A tyrosine on one of the target's strands is the landmark of this site, with a partly hydrophobic helix face beside it and the N-terminal strand nearby. The target is an Mth938-like domain-containing protein from Kingella, and the binder is an 89-residue minibinder.

Target sequence: MKFQEMGSAGGVPVDSYDDGGVEIAQVRHAFPLLLADKAVALDKASWQDFSAGDVQAAFDAGAEMILLGTGKRQHFAAAALRVRAAELGISLECMTTAAACRTYILLQSEGRQVWAWLWA

Starting binder: SREELIRRRAREIVDYVVRIIRRLLKKKGTGVAPLKIEDEEGNILKVALFLDDVGLDMFIRGEVYSVPRDEVLSRSVLRRIFEEVLRAQ

Backbone model:
């Protein structure tokens, strides 16, 4: 039998996560955070600051799915954002931040083009 | 026999998975490892390991298998899980 650890196909190789952030290559990245083709610290303090411009940026980069991690409780993105995502043909999924981390890791390991916005 | 093949494959998977879990425990005590396992017939099994302070969650074919933290290196516990997974193929 053959065994391998799956790398990140065009995304970030997350080593671990907790309530406050993620670890990538032994470096901690605190929430709020974007996981795209690299980890980007956000200056947006609340998941409610996630914008149509963010949806557009993910689409322009070729992401097929956006994960929106809204903290310890799931919240819903504004209807206008969901409509904008649908118009562009990009999936927008809202969930707890822990679920978003797990989903990001699983989908990236499958070679899917996913971007995750993560708030504590 | 098929059952002997399942037991052999489960043992090999457990040997590999235990090495990965030991690495995660030694490094920071927590972590993630998405794994790909290919058998001799070319069948693919994807196993994502999520180790935290409570224990290990393994995501396999849309199901989650949870192991308490004090059992994450138990070969007998892990072998029973992988035998079940392999029988379902």
């Amino acid at each position: 039998m053959k065994f391998q650890e799956m790398g990140s196909a065009g995304g970030v190789p997350v080593d671990s996560y907790d309530d406050g952030g993620v670890e990538i290559a032994q470096v901690r990245h605190a929430f709020p955070l974007l996981l795209a083709d690299k980890a980007v610290a956000l200056d947006k303090a609340s998941w409610q600051d996630f914008s149509a411009g963010d949806v557009q940026a993910a689409f322009d980069a070729g992401a097929e799915m956006i994960l929106l991690g809204t903290g310890k409780r799931q919240h819903f993105a504004a209807a206008a954002l969901r409509v904008r995502a649908a118009e562009l043909g990009i999936s927008l999924e809202c969930m707890t931040t822990a679920a978003a981390c797990r989903t990001y890791i699983l989908l990236q390991s499958e070679g899917r083009q996913v971007w995750a916005w993560l708030w504590a | 026999s098929r059952e002997e093949l399942i037991r052999r494959r489960a043992r090999e998977i457990v040997d590999y998975v235990v090495r990965i879990i030991r690495r995660l425990l030694k490094k920071k005590g927590t972590g993630v490892a998405p794994l790909k396992i290919e058998d001799e017939e070319g069948n693919i099994l994807k196993v994502a390991l999520f180790l935290d302070d409570v224990g290990l969650d393994m995501f396999i074919r849309g199901e989650v298998y949870s192991v308490p933290r004090d059992e994450v290196l138990s070969r007998s516990v892990l072998r029973r899980i992988f035998e079940e997974v392999l029988r379902a193929q």

All structures and binding effects here come from computational prediction, with nothing measured at the bench.

At the start, the binder's first strand makes backbone hydrogen bonds to target K2, Q4, M6 and D15. Its first helix covers target M1, F3 and E5, while its second and third strands face that tyrosine, Y17, and the target helix bearing R102, I105 and L106. Each step mutates the parent sequence, meaning the best binder so far.

Step 1 is E12->Y + P34->V + E40->M. Helix residue E12 and loop residue E40 contact target M1, while P34, in the first strand, lies against target M6 and S109. Predicted binding is essentially unaffected, so the parent sequence stays. V34 preserves the proline's contacts, and the hold on target M1 loosens, perhaps offset by a new salt bridge from binder K46 to target E110.

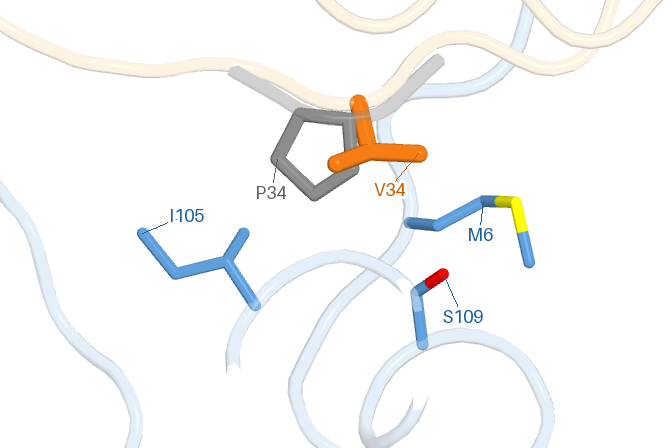
P34->V beside target M6, I105 and S109, with the old side chain gray, the new one orange and target residues blue. Here and below, any dashes link polar atoms that lie close in one sampled model; the text counts only contacts that most of the models share.

Step 2 is R23->Y + F50->I. R23, in the first helix, forms a salt bridge with target E5, and F50, in the second strand, nestles among target Y17, R102, I105 and L106. The variant is predicted to bind far worse and is dropped. No reliable binding mode emerges, so the lost charge pair and the lost aromatic ring are both only suspects.

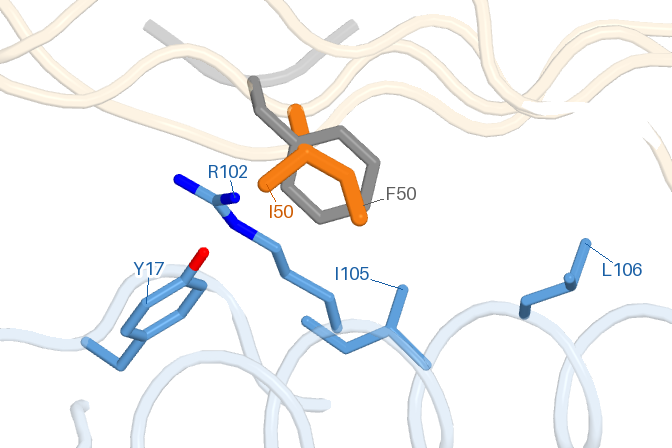
F50->I with target Y17, R102, I105 and L106.

Step 3 is R23->Y + V32->M + L35->N. R23 and first-strand L35 both meet target E5, and V32 sits against target D15, Y17 and I105. As modelled, this variant binds much worse and is discarded. Its placement is too uncertain to read contacts from. R23->Y is common to both failures, which suggests the salt bridge matters, but it is never tested alone.

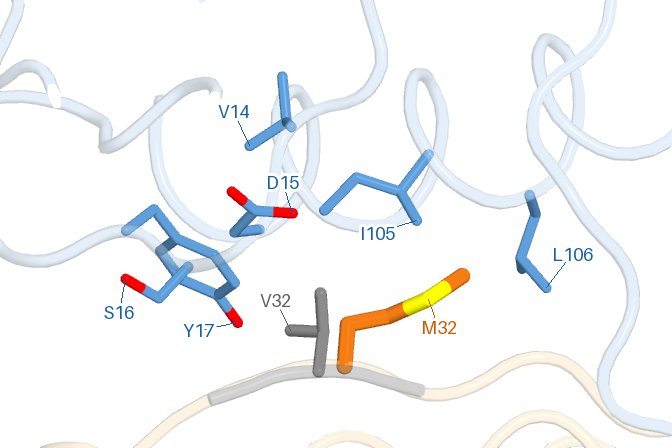
V32->M with target D15, Y17, I105 and their neighbors.

Step 4 is K27->L + E40->W + F50->I. Loop residues K27 and E40 touch target Q26 and M1 respectively, and F50 spans target Y17 and the helix. With these introduced, the computed verdict is severe impairment, and none is kept. Again there is no trustworthy complex. F50->I recurs, and a shorter, branched side chain plausibly cannot cover what the ring does.

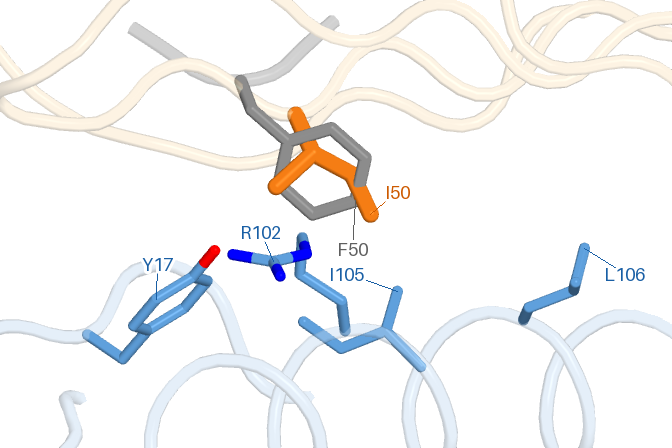
F50->I facing target Y17, R102, I105 and L106.

Step 5 is K27->R + P34->L. K27 rests on target Q26, and P34 on target M6 and S109. Predicted affinity is higher than that of the parent sequence, so both mutations carry forward. R27 forms a salt bridge with target E23, and L34 reaches target I105 while keeping its backbone bond to target M6. The charge pair, the hydrophobic contact or both could be responsible.

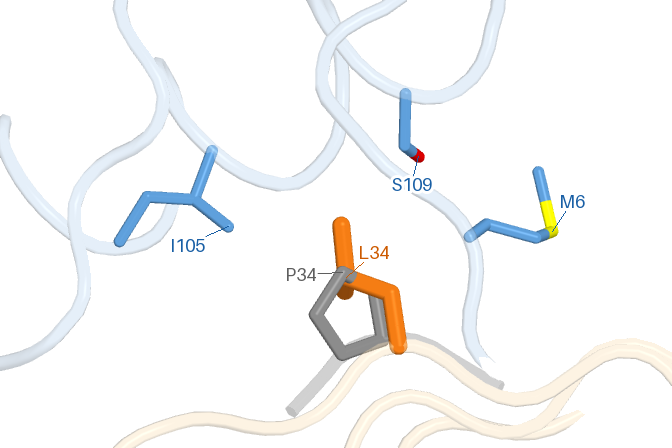
P34->L with target M6, I105 and S109.

Step 6 is E12->L + G31->A + F59->Y. E12 lies on target M1, first-strand G31 grazes target D15 and S16, and third-strand F59 leans on target L106. Predicted binding improves greatly, and this becomes the parent sequence. Y59 adds packing and a hydrogen bond with target R102, while L12 and A31 keep their predecessors' contacts. Binder T30 now pairs its backbone with target Y17, possibly because replacing the flexible glycine next door steadies the strand. No single mutation can claim the gain.

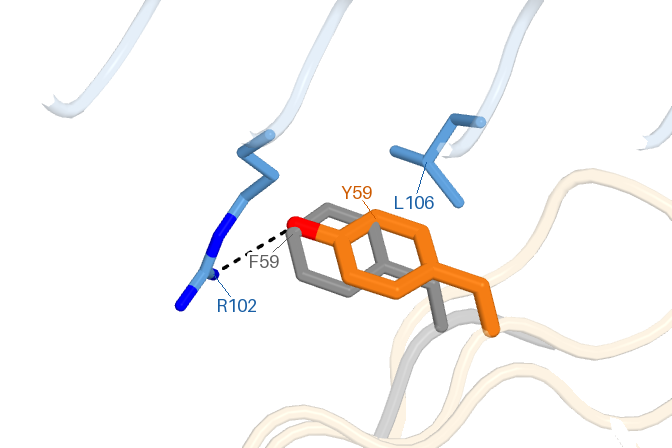
F59->Y with target R102 and L106.

Step 7 is A31->L + E40->I + A48->Y. A31 skims target D15 and S16, E40 hydrogen-bonds to the backbone of target M1, and second-strand A48 just reaches target L106. The variant is expected to bind far worse and is rejected. Y48 gains contacts with target L106, S109 and E110, but binder L34 loses target I105 and S109, and I40 lets go of the target. The bulky tyrosine may be displacing useful packing.

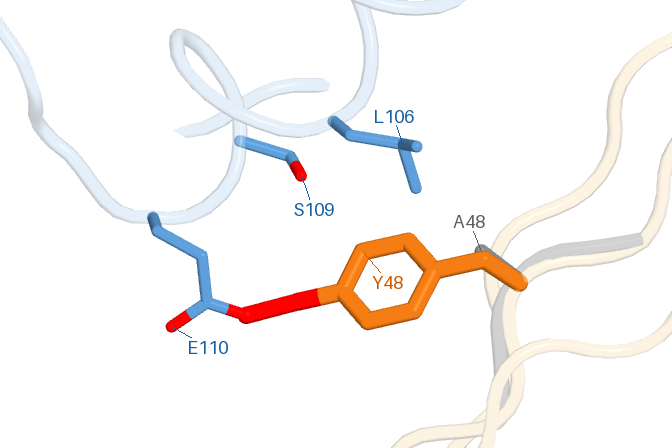
A48->Y with target L106, S109 and E110.

Step 8 is I20->H + T30->L. I20, in the first helix, touches target E5, and T30, in the first strand, pairs with target Y17. The modelled variant binds worse, so the parent sequence stands. Both new residues retain those contacts, and binder Y16 even gains hydrogen bonds to the target backbone, leaving the loss unexplained.

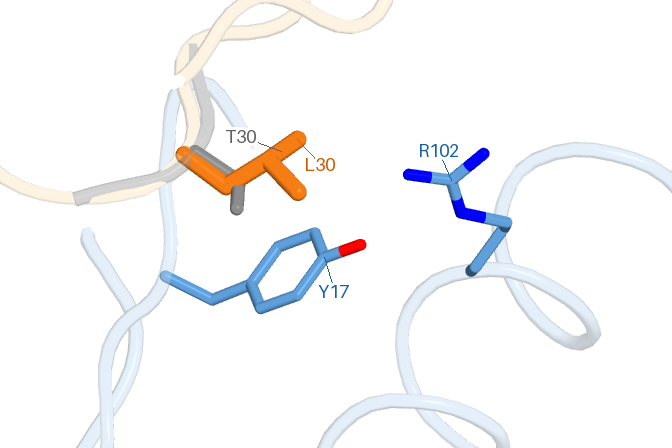
T30->L with target Y17 and R102.

Step 9 is R27->N + D39->K. R27 pairs with target E23, and D39, at the end of the first strand, brushes target M1. The computed verdict is no real change, and neither is adopted. N27 gives up the salt bridge while K39 settles against target M1, so either the effects cancel or the bridge is worth little.

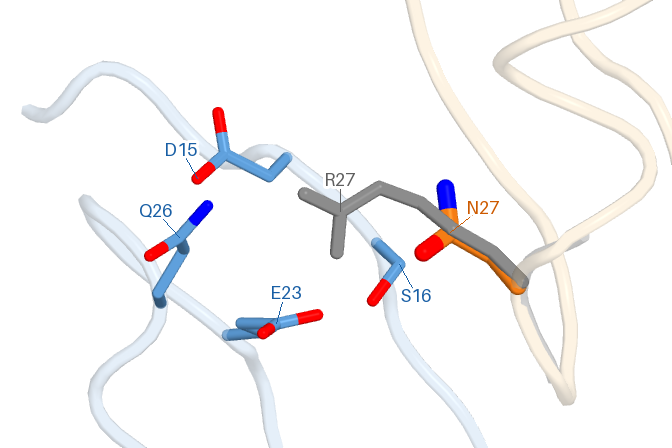
R27->N with target D15, S16, E23 and Q26.

Step 10 is L12->F + I13->A + V32->D. Helix residues L12 and I13 cover target M1, while V32 bonds to the backbone of target D15 and touches target Y17 and I105. Predicted affinity is much lower, and the variant is dropped. F12 still meets target M1, A13 does not, and D32 retains only target I105. A carboxylate probably suits this partly hydrophobic spot beside target D15 poorly, though shrinking I13 may also cost something.

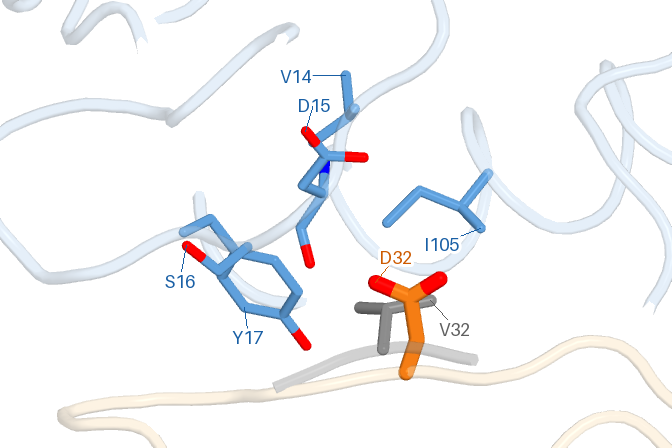
V32->D with target V14, D15, S16, Y17 and I105.

Step 11 is L12->E + K36->R + E83->R. L12 contacts target M1, first-strand K36 lies along target Q4 and M6, and E83, in the second helix, has no lasting target contact. Computed binding hardly moves, so nothing carries forward. R36 keeps the backbone bond to target Q4 and adds another hydrogen bond to it. E12 still touches target M1, hinting that leucine here was not the main gain in step 6.

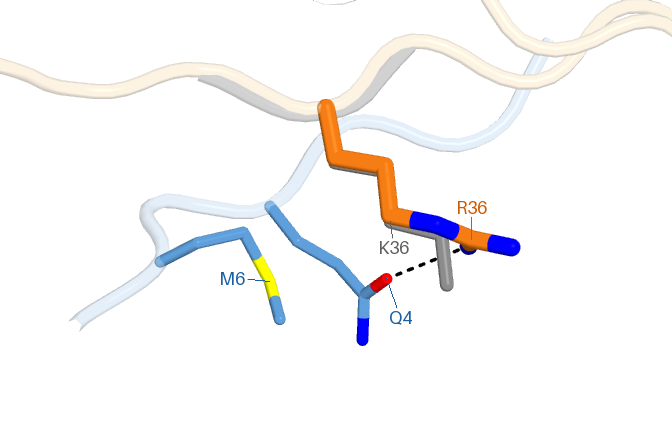
K36->R with target Q4 and M6.

Step 12 is L35->A + D39->P + K46->H. L35 touches target E5, D39 grazes target M1, and second-strand K46 rests on target M6. The variant is predicted to bind about equally and is not kept. A35 and H46 lose those contacts, P39 stays marginal, and binder R27 trades its salt bridge for a bond to the backbone of target D15. New hydrogen bonds from binder Y16 may compensate.

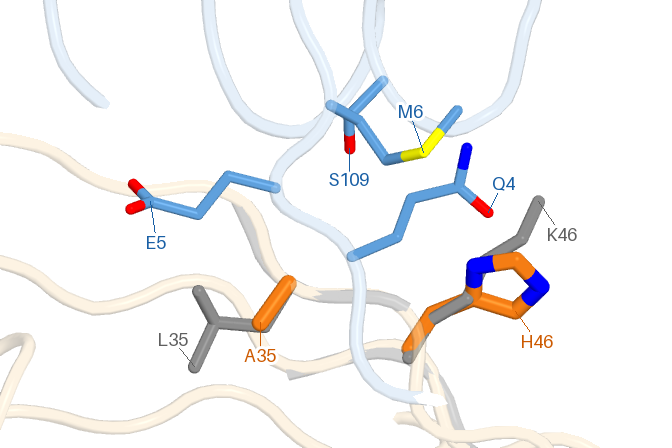
L35->A + K46->H with target Q4, E5, M6 and S109.

Step 13 is Y16->W + T30->V + Y59->F. Helix residue Y16 sits on target F3, T30 pairs with target Y17, and Y59 hydrogen-bonds to target R102. As modelled, the variant binds about as well, leaving the parent sequence in place. W16 extends to target Q4, V30 keeps the backbone pairing, and F59 still covers target R102 and L106. The hydroxyl of Y59 seems dispensable, at least in this combination.

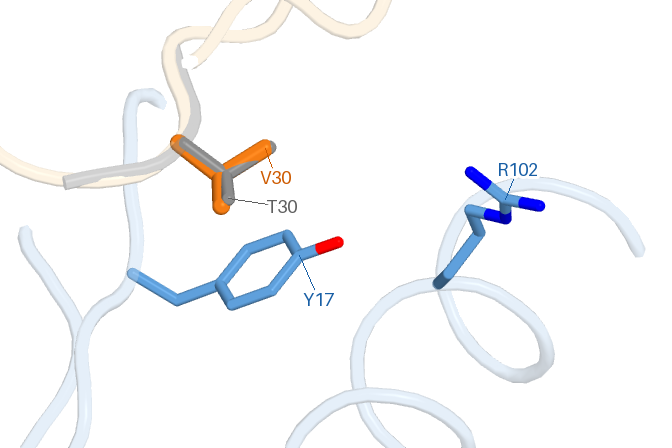
T30->V with target Y17 and R102.

Step 14 is A33->N + E38->R + F50->W. In the first strand, A33 brushes target E5 and E38 pairs with target K2, while F50 sits between target Y17 and the helix. The predicted verdict is impairment, and the set is discarded. N33 hydrogen-bonds to target E5, W50 does so to target Y17, and R38 stays paired. However, binder V32 and L34 lose packing on target D15 and S109 respectively, so the larger ring may be crowding the strand.

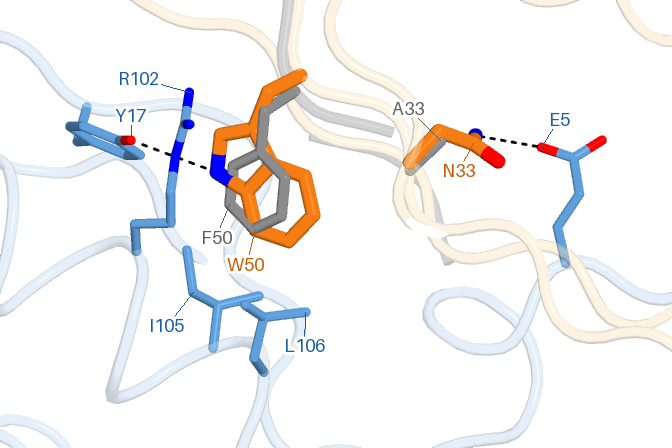
F50->W + A33->N with target E5, Y17, R102, I105 and L106.

Step 15 is L12->I + R27->L + E40->N. L12 and E40 contact target M1, and R27 bridges to target E23. Computed affinity is about the same, and the parent sequence is retained. I12 shifts to target F3, N40 keeps the bond to the backbone of target M1, and L27 forfeits the salt bridge, which again looks optional.

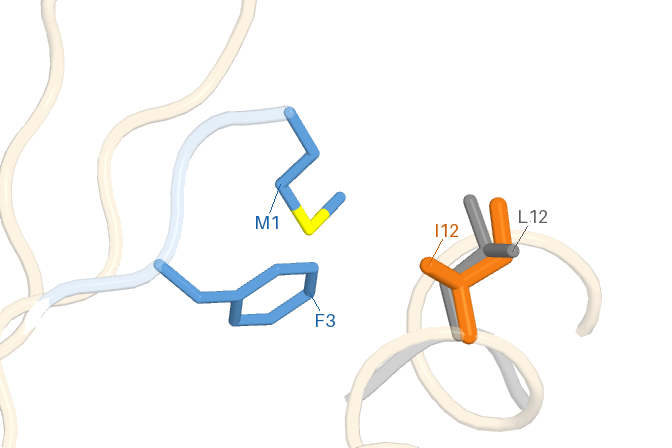
L12->I with target M1 and F3.

Step 16 is A31->R + K46->A + F50->M. A31 lies lightly on target D15 and S16, K46 touches target M6, and F50 joins target Y17 to the helix face. Predicted binding suffers, so these are dropped. R31 gains nothing, A46 loses contact, and M50 holds the target helix but misses Y17. Binder D57 and Y59 also lose their polar bonds to target R102. Since replacing K46 was tolerated in step 12, the missing ring is a likelier cause, though R31 cannot be excluded.

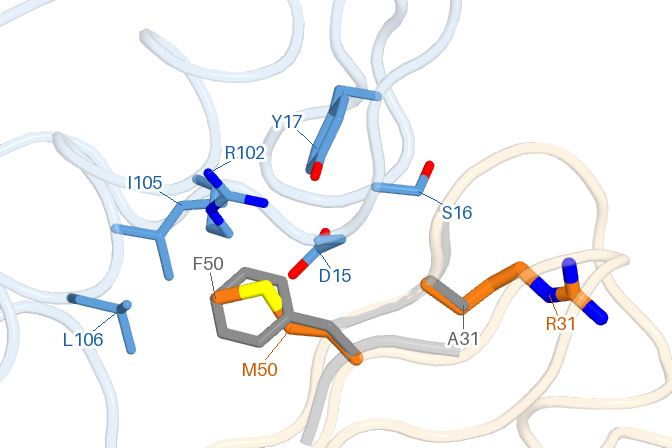
F50->M + A31->R with target D15, S16, Y17, R102, I105 and L106.

Step 17 is L12->D + E40->W, replacing two residues that touch target M1. The variant is expected to bind about equally and is not adopted. D12 still meets target M1, W40 finds no stable contact, and binder D39 moves against target M1. This end of the interface appears forgiving.

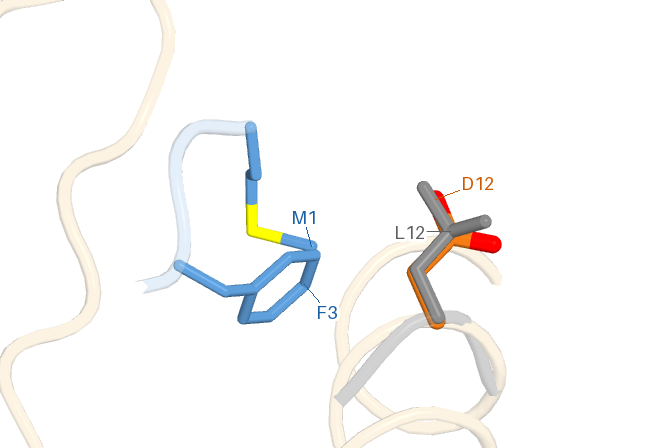
L12->D with target M1 and F3.

The best design overall is the one from step 6, carrying E12->L + K27->R + G31->A + P34->L + F59->Y. It is predicted to bind far better than the start, with a confidently modelled interface.

Final binder: SREELIRRRARLIVDYVVRIIRRLLKRKGTAVALLKIEDEEGNILKVALFLDDVGLDMYIRGEVYSVPRDEVLSRSVLRRIFEEVLRAQ

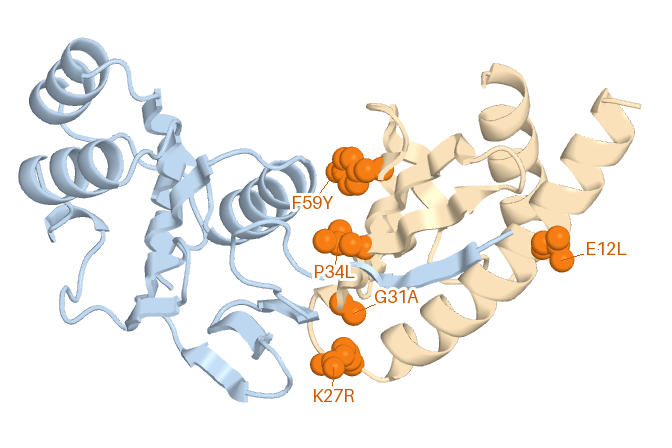
The whole final complex, with the target pale blue, the binder pale orange and side chains that differ from the start as orange spheres.

For this target, the predictions favor a binder strand whose positions 30, 32, 34, 36 and 38 pair by backbone with target Y17, D15, M6, Q4 and K2. On that frame they favor closely fitted hydrophobic side chains: valine at 32 and leucine at 34 against target I105, phenylalanine at 50 between target Y17 and the helix, and tyrosine or phenylalanine at 59 over target R102 and L106. They also support keeping alanine at 31, threonine or valine at 30, and arginine at 23 opposite target E5. Binder positions 12, 27, 39 and 40 accept varied chemistry.

Because mutations always come in groups, what to avoid is inferred. The predictions disfavor designs that put isoleucine, methionine or tryptophan at binder position 50, aspartate or methionine at 32, tyrosine at 23, or bulky residues at 31 and 48, even when the swap adds a hydrogen bond.